Shaping a small binder against a DUF192 protein

A phenylalanine on a loop of the target sits among side chains from two of the binder's helices, with more aromatic rings and a short helical stretch nearby. The target is a DUF192 domain-containing protein from Candidatus Micrarchaeota, and the binder is a 71-residue miniprotein. Nothing here is measured: structures and outcomes alike are computed predictions.

The target's sequence: MSFPAEFEIADTMLKRARGLMFRSKIEKPLLFILPSESRESSTIHSFFVAFPFDAVFLNSKGIVVDIRENIQPFTLRITPVKPAKYIIELRAGEVRRRKIRIGSKLLRKAYI

The starting binder's sequence: MSEKEKLREKFKKAFMEMNKKHPDASSDERMRIFFSYLKKNPELYDVFIEIFEKEFGGDEELAELFLEEIQ

Backbone model:
């Protein structure tokens, strides 16, 4: 079963840099599409983010390779344990509520 | 706690207060409001520069785009 049909897409350098910065809440999941599949390019931060959130890291096959729950505001340099091509940022608690686990396939095809 | 750590805490508090004060503003409006505040508070602006260099240093194109947004 695929993840929610509607994402906000961060597929440019500026959109990825902005992420959740200066937002009051997450309206819908934010999908980051990264320029390469590496640990460095998939390092994130919560700089200028005012609320906790969950992050899910996915390889190019849409399979979960790392999960960070309840990331607090102003957490710098969150690097996944394995290379990722996609990152999904969710409201805090959504990983648990949706029962997302390492190895879950959340994206059926390469989601451009 | 060092003076630099105290400034970082003051920076975080100012950001959190600004965000709470403007619940109906857009993210772009909040960003403009916060950077207007930083321009009046040079020690806090220096904290922003330090963090920006750590997170985005070496990417001149991104730096220009981001700085354009804070005008």
């Amino acid at each position: 079963m695929s993840f929610p049909a509607e994402f906000e897409i961060a597929d440019t350098m500026l959109k990825r840099a902005r992420g959740l910065m200066f937002r009051s809440k997450i309206e819908k999941p934010l999908l980051f599409i990264l320029p390469s599949e590496s640990r460095e390019s998939s390092t994130i931060h919560s700089f200028f983010v005012a609320f906790p959130f969950d992050a899910v890291f996915l390889n190019s096959k849409g399979i979960v390779v790392d999960i960070r729950e309840n990331i607090q505001p102003f957490t710098l340099r969150i690097t996944p344990v394995k290379p990722a091509k996609y990152i999904i940022e969710l409201r805090a608690g959504e990983v648990r509520r949706r029962k997302i686990r390492i190895g879950s396939k959340l994206l059926r095809k390469a989601y451009i | 706690m060092s003076e630099k750590e105290k400034l970082r805490e003051k920076f975080k508090k100012a950001f959190m207060e600004m965000n709470k004060k403007h619940p109906d503003a857009s993210s772009d409006e909040r960003m403009r409001i916060f950077f207007s505040y930083l321009k009046k508070n040079p020690e806090l602006y220096d904290v922003f520069i330090e963090i920006f260099e750590k997170e985005f240093g070496g990417d001149e194109e991104l730096a220009e785009l981001f700085l354009e947004e804070i005008q």

That phenylalanine is the target's Phe22. Each candidate makes one or more changes to the incumbent, the best binder so far.

The binder's Phe15 lies against the target's Phe22, Phe48, Val49, Ala50 and Phe74, while its Arg30 touches target Ser24 and hydrogen-bonds to the backbone of Phe22. Does binding survive intact with isoleucine in place of Phe15 and threonine in place of Arg30? No, predicted binding weakens greatly, and the starting design stays. No reliable bound arrangement emerges, so the lost ring, the lost hydrogen bond or both may be responsible.

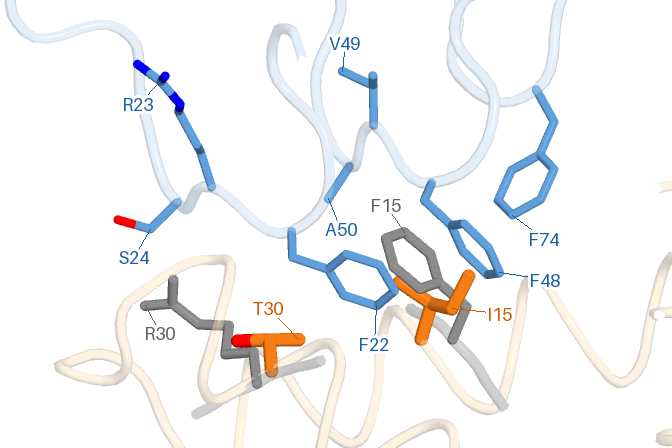
Isoleucine 15 and threonine 30, laid onto the earlier pose near target Phe22, Ser24 and Phe48, with old side chains gray, new ones orange and target residues blue. In every panel, a dashed line is a polar contact in that particular model; the text goes by what most predictions agree on, which may be fewer bonds.

On the binder's fourth helix, Leu62 meets target Met13, Leu14 and Ala17. How would you characterise tryptophan in place of Leu62? Neutral: predicted binding is about the same, and leucine stays. Tryptophan keeps target Met13 and Ala17 but gives up Leu14, suggesting room for bulk without any reward for it.

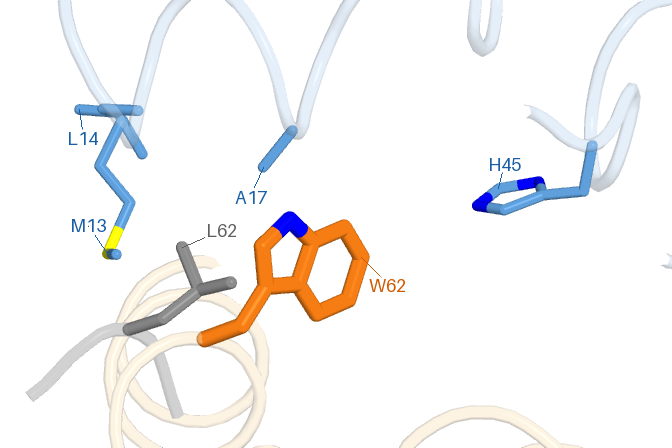
Tryptophan in place of Leu62, beside target Met13, Leu14 and Ala17.

The binder's Tyr45, on the third helix, has no lasting contact with the target, while its Glu61 rests on target Met13. True or false: leucine in place of Tyr45 and alanine in place of Glu61 strengthen binding? True, predicted binding improves greatly, and this becomes the incumbent. Leu45 makes no lasting contact either, and Ala61 still meets target Met13. Target Arg18 loses its salt bridge to binder Glu69 but gains packing from Leu65 and a backbone hydrogen bond with Ser27. Alanine plausibly suits a greasy methionine better than a charged side chain does, though either change could carry the gain.

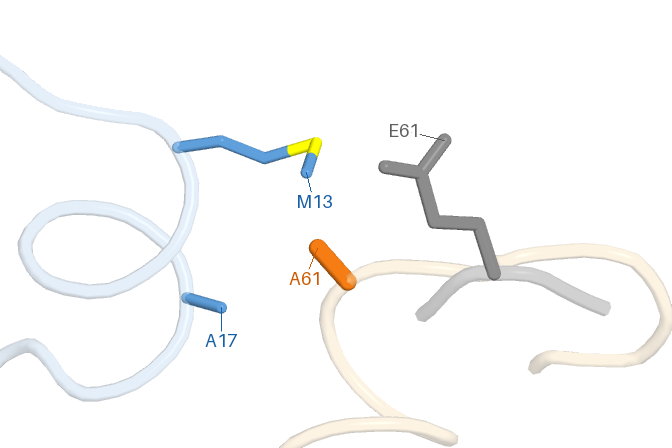
Alanine in place of Glu61 near target Met13 and Ala17, with the old binder laid onto the new pose.

Binder Ala61 now touches target Met13, binder Phe66 touches target Met21 and Phe48, and binder Glu64 has no steady partner. Where would you sort methionine in place of Ala61, glutamine in place of Glu64 and histidine in place of Phe66: stronger, weaker or unchanged? Far weaker, by prediction, so none is kept. None of the new residues holds a target contact, and binder Phe35 loses target Phe48. The more polar histidine may be a poor match for this oily patch.

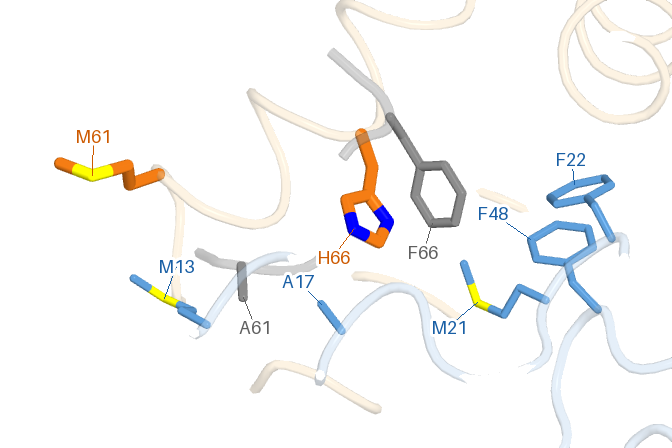
Histidine 66 and methionine 61, with target Met13, Met21 and Phe48.

Binder Phe15 sits among the target's rings, binder Lys54 has no steady partner, and binder Leu62 now meets target Ala17 and Met21. Would methionine in place of Phe15, glutamine in place of Lys54 and alanine in place of Leu62 make binding worse or better? Much worse, in the prediction, and the incumbent stands. The binder cannot be placed with confidence. Perhaps a flexible chain cannot substitute for the flat ring, though shrinking residue 62 may also cost packing.

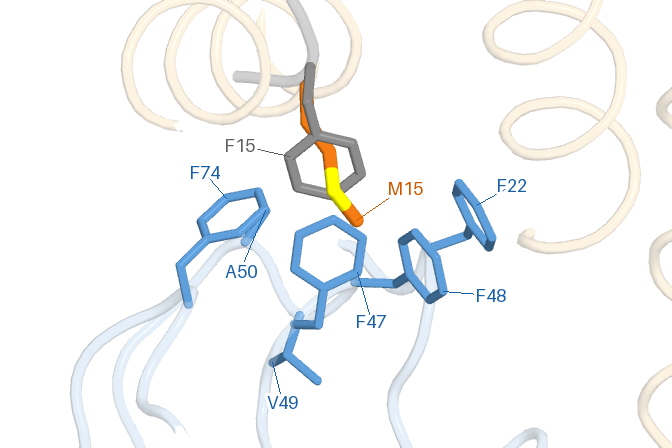
Methionine in place of Phe15, among target Phe22, Phe48 and Phe74.

Binder Lys12 touches target Phe74; binder Phe56, target His45, Phe47 and Leu76; and binder Phe66, target Met21 and Phe48. Will arginine in place of Lys12, leucine in place of Phe56 and methionine in place of Phe66 let the binder engage more strongly? No, less strongly, as modelled, and the candidate is dropped. Arginine keeps its contact, but leucine loses target Leu76 and methionine loses target Met21. The two rings probably span surfaces that their replacements cannot cover.

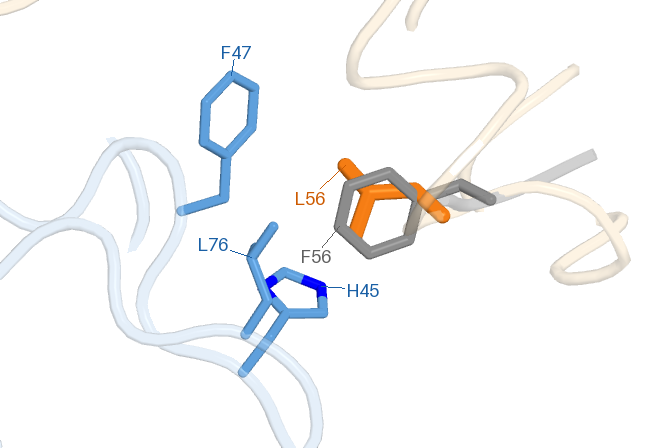
Leucine in place of Phe56, beside target His45, Phe47 and Leu76.

Binder Arg30 lies along target Phe22, Arg23 and Ser24, binder Leu62 meets target Ala17 and Met21, and binder Glu64 remains unpartnered. Does binding survive methionine in place of Arg30, phenylalanine in place of Leu62 and proline in place of Glu64 intact? No, it is predicted to weaken, and the incumbent remains. Methionine touches only target Phe22, without the hydrogen bond, phenylalanine keeps only Ala17, and proline just grazes Leu14. Those losses, or proline's tendency to disturb a helix, may outweigh the contacts gained elsewhere.

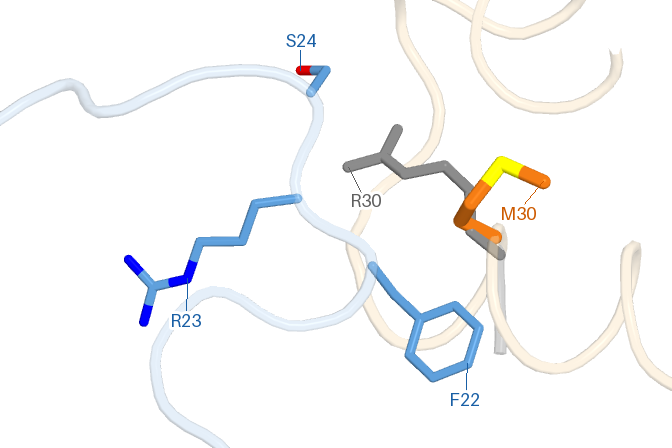
Methionine in place of Arg30, along target Phe22, Arg23 and Ser24.

The binder's Phe11 and its own Phe48 both press against the target's Phe47 and Phe48. What is the effect of tyrosine in place of each? Strongly unfavourable: predicted binding suffers, no convincing complex forms, and both phenylalanines stay. Tyrosine adds only a hydroxyl, so a likely cause is crowding or the burial of a polar group, at either position or both.

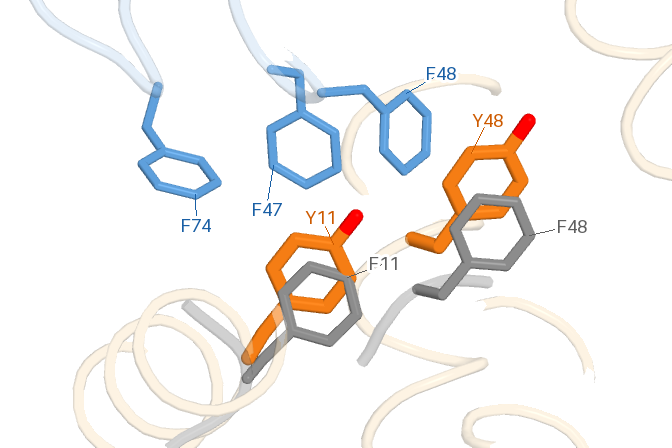
Tyrosines in place of binder Phe11 and Phe48, facing target Phe47, Phe48 and Phe74.

Recall binder Phe15 among the target's rings and binder Leu62 on target Ala17 and Met21; binder Glu55 leans on target Leu76. True or false: leucine in place of Phe15, arginine in place of Glu55 and phenylalanine in place of Leu62 strengthen binding? False; computed binding gets far weaker, with no trustworthy pose, and nothing is kept. Every candidate that replaces Phe15 ends this way, which implicates that ring, although it is never changed alone.

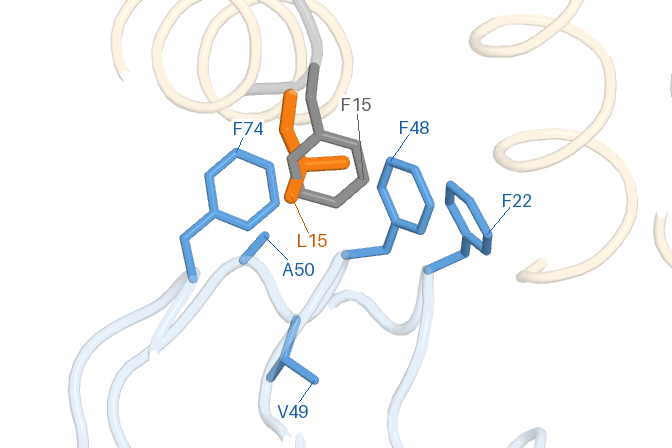
Leucine in place of Phe15, among target Phe22, Phe48 and Phe74.

On the binder's second helix, Phe35 touches target Phe22 and Phe48. Which bin takes leucine in place of Phe35: stronger, weaker or no change? Weaker, the prediction says, so phenylalanine stays. Leucine holds neither contact. Being hydrophobic is apparently not enough here, and the side chain also needs the ring's reach.

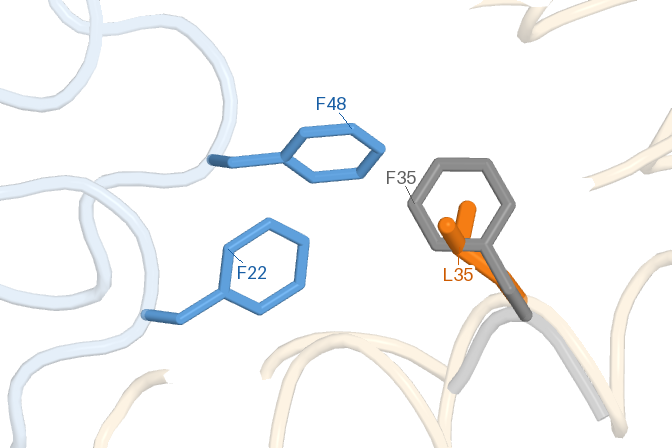
Leucine in place of Phe35, opposite target Phe22 and Phe48.

On the fourth helix, binder Leu65 touches only target Arg18. Would isoleucine in place of Leu65 make the binder worse or better? Better at binding, as computed, and it becomes the incumbent. Isoleucine keeps target Arg18 and adds Ala17 and Met21. The two side chains are the same size, so branching nearer the backbone probably fits this surface more closely.

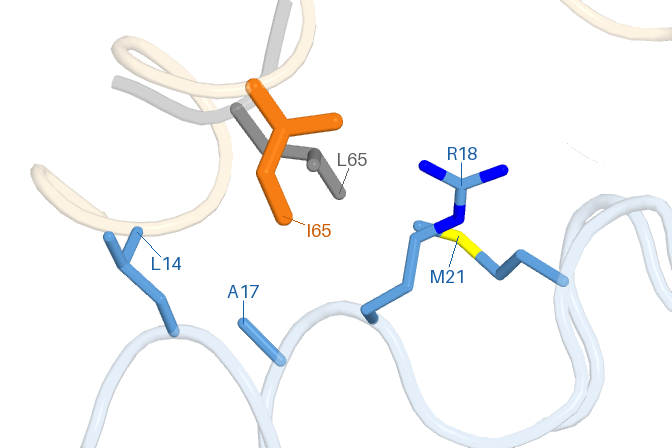
Isoleucine in place of Leu65, with target Ala17, Arg18 and Met21.

Binder Asn19 touches target Ala50; binder Met31, target Arg18 and Phe22; and binder Phe56, target His45, Phe47 and Leu76. Will threonine in place of Asn19, arginine in place of Met31 and tyrosine in place of Phe56 engage the target more strongly? No, about as strongly, by prediction, and the incumbent holds. Threonine adds target Ser24, and tyrosine hydrogen-bonds to the backbone of target Leu76. But target Arg18 loses its packing with binder residue 31, a hydrogen bond with Ser27 and its salt bridge with Asp28, perhaps repelled by the new arginine. Gains and losses may cancel.

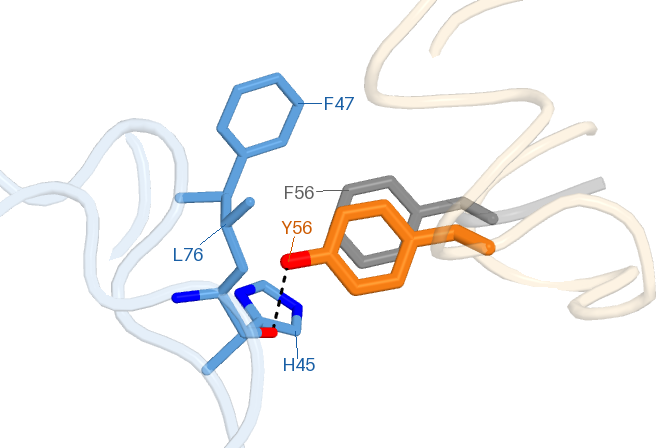
Tyrosine in place of Phe56, beside target His45, Phe47 and Leu76.

Binder Ala61 still rests on target Met13. Does binding come through intact with phenylalanine in place of Ala61? No, modelled binding weakens sharply, and alanine stays. The ring still touches target Met13, and binder Ile65 even gains target Leu14, so the contacts do not explain the drop. The position may simply need something small.

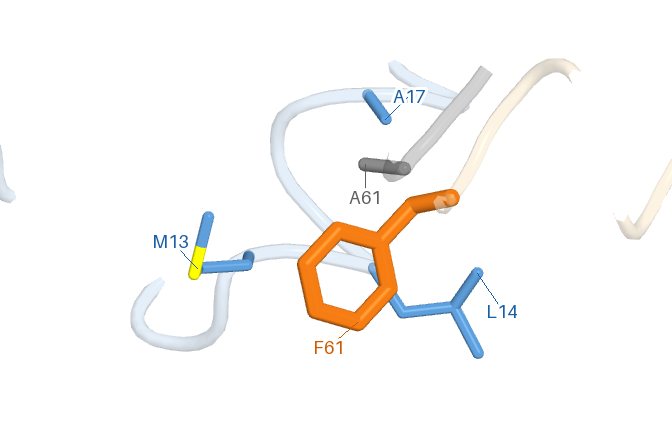
Phenylalanine in place of Ala61, near target Met13, Leu14 and Ala17.

Binder Lys12 lies on target Phe74, binder Asn19 on target Ala50, and binder Leu62 on target Ala17 and Met21. How would you describe the effect of isoleucine in place of Lys12, valine in place of Asn19 and methionine in place of Leu62? Favourable: predicted binding improves, and all three carry forward. Each keeps its partners, valine adds target Ser24, and target Phe22 trades binder Phe35 for Phe66. Greasier side chains on the first helix may suit their nonpolar partners, but no single change can claim the credit.

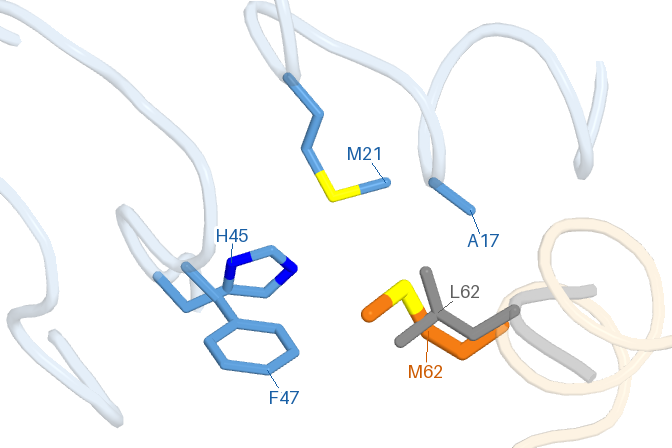
Methionine in place of Leu62, with target Ala17, Met21, His45 and Phe47.

Binder Ile12 now sits against target Phe74. True or false: valine in place of Ile12 strengthens binding? False; predicted binding is essentially unchanged, and isoleucine stays. Valine still reaches target Phe74, although binder Phe11 no longer does. Either branched side chain seems sufficient.

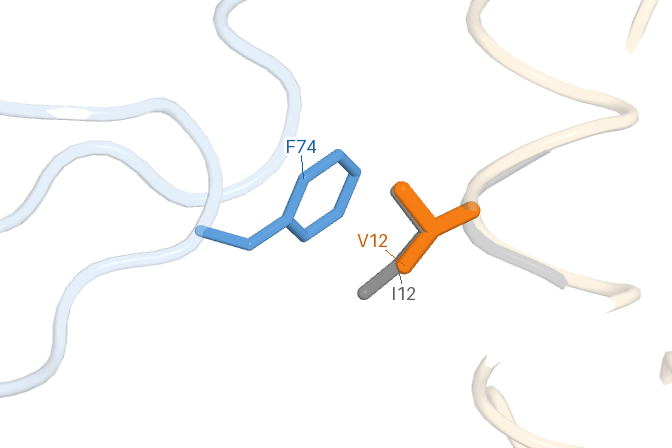
Valine in place of Ile12, beside target Phe74.

Binder Glu55 touches target Leu76 and now forms a salt bridge with Arg77, while binder Phe56 covers target His45, Phe47 and Leu76. Where do aspartate in place of Glu55 and glutamate in place of Phe56 belong: stronger, weaker or unchanged? Weaker, as predicted, and neither is kept. Aspartate retains target Leu76 but loses the salt bridge, and glutamate finds no steady partner. The shorter acid probably falls short of the arginine, and a charge is unlikely to replace a ring's packing.

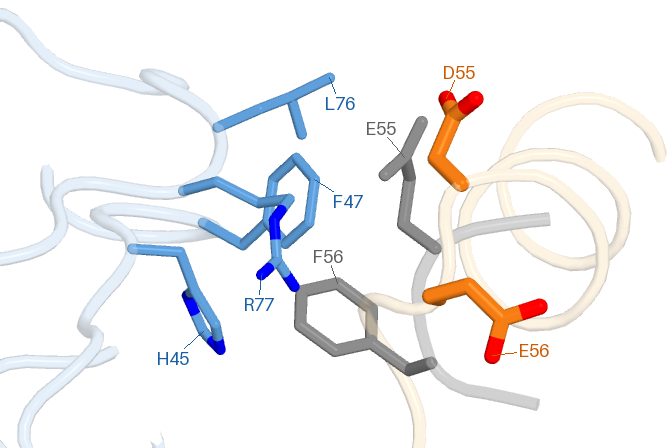
Glutamate 56 and aspartate 55, with target His45, Phe47, Leu76 and Arg77.

The best design overall therefore carries Ile12, Val19, Leu45, Ala61, Met62 and Ile65. It is predicted to bind far better than the start, with a confidently modelled interface.

Its sequence: MSEKEKLREKFIKAFMEMVKKHPDASSDERMRIFFSYLKKNPELLDVFIEIFEKEFGGDEAMAEIFLEEIQ

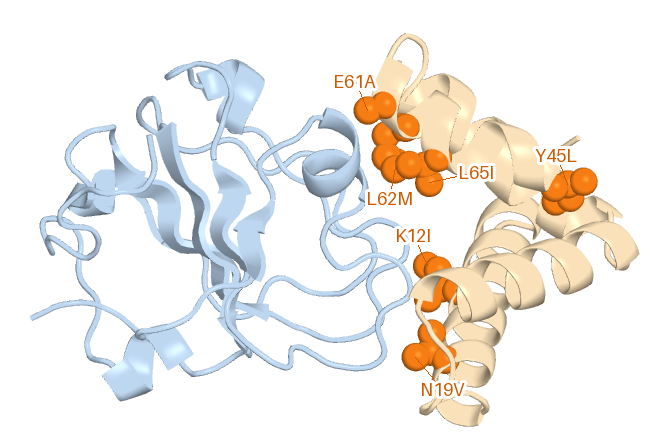
The final complex, with the target pale blue, the binder pale orange and side chains that differ from the start as orange spheres.

What, then, does this target want? The predictions favour an aromatic core, with binder phenylalanines 11, 15, 34, 35, 48 and 66 gathered against target Phe22, Phe47, Phe48 and Phe74. The case is cleanest for Phe35, which is changed alone, and repeated for Phe15. Binder position 56 also appears to want a ring, phenylalanine or possibly tyrosine. Against the target's helix, they favour a small residue at binder position 61 and isoleucine at 65, with more latitude at 62, while branched nonpolar residues do well at 12 and 19.

Around that core, the favoured design keeps binder Arg30 bonded to the backbone of target Phe22, binder Ser27 and Asp28 paired with target Arg18, and binder Glu55 with target Arg77. The predictions argue against trading core rings for aliphatic or polar side chains, adding hydroxyls at binder positions 11 and 48 together, or putting bulk at 61.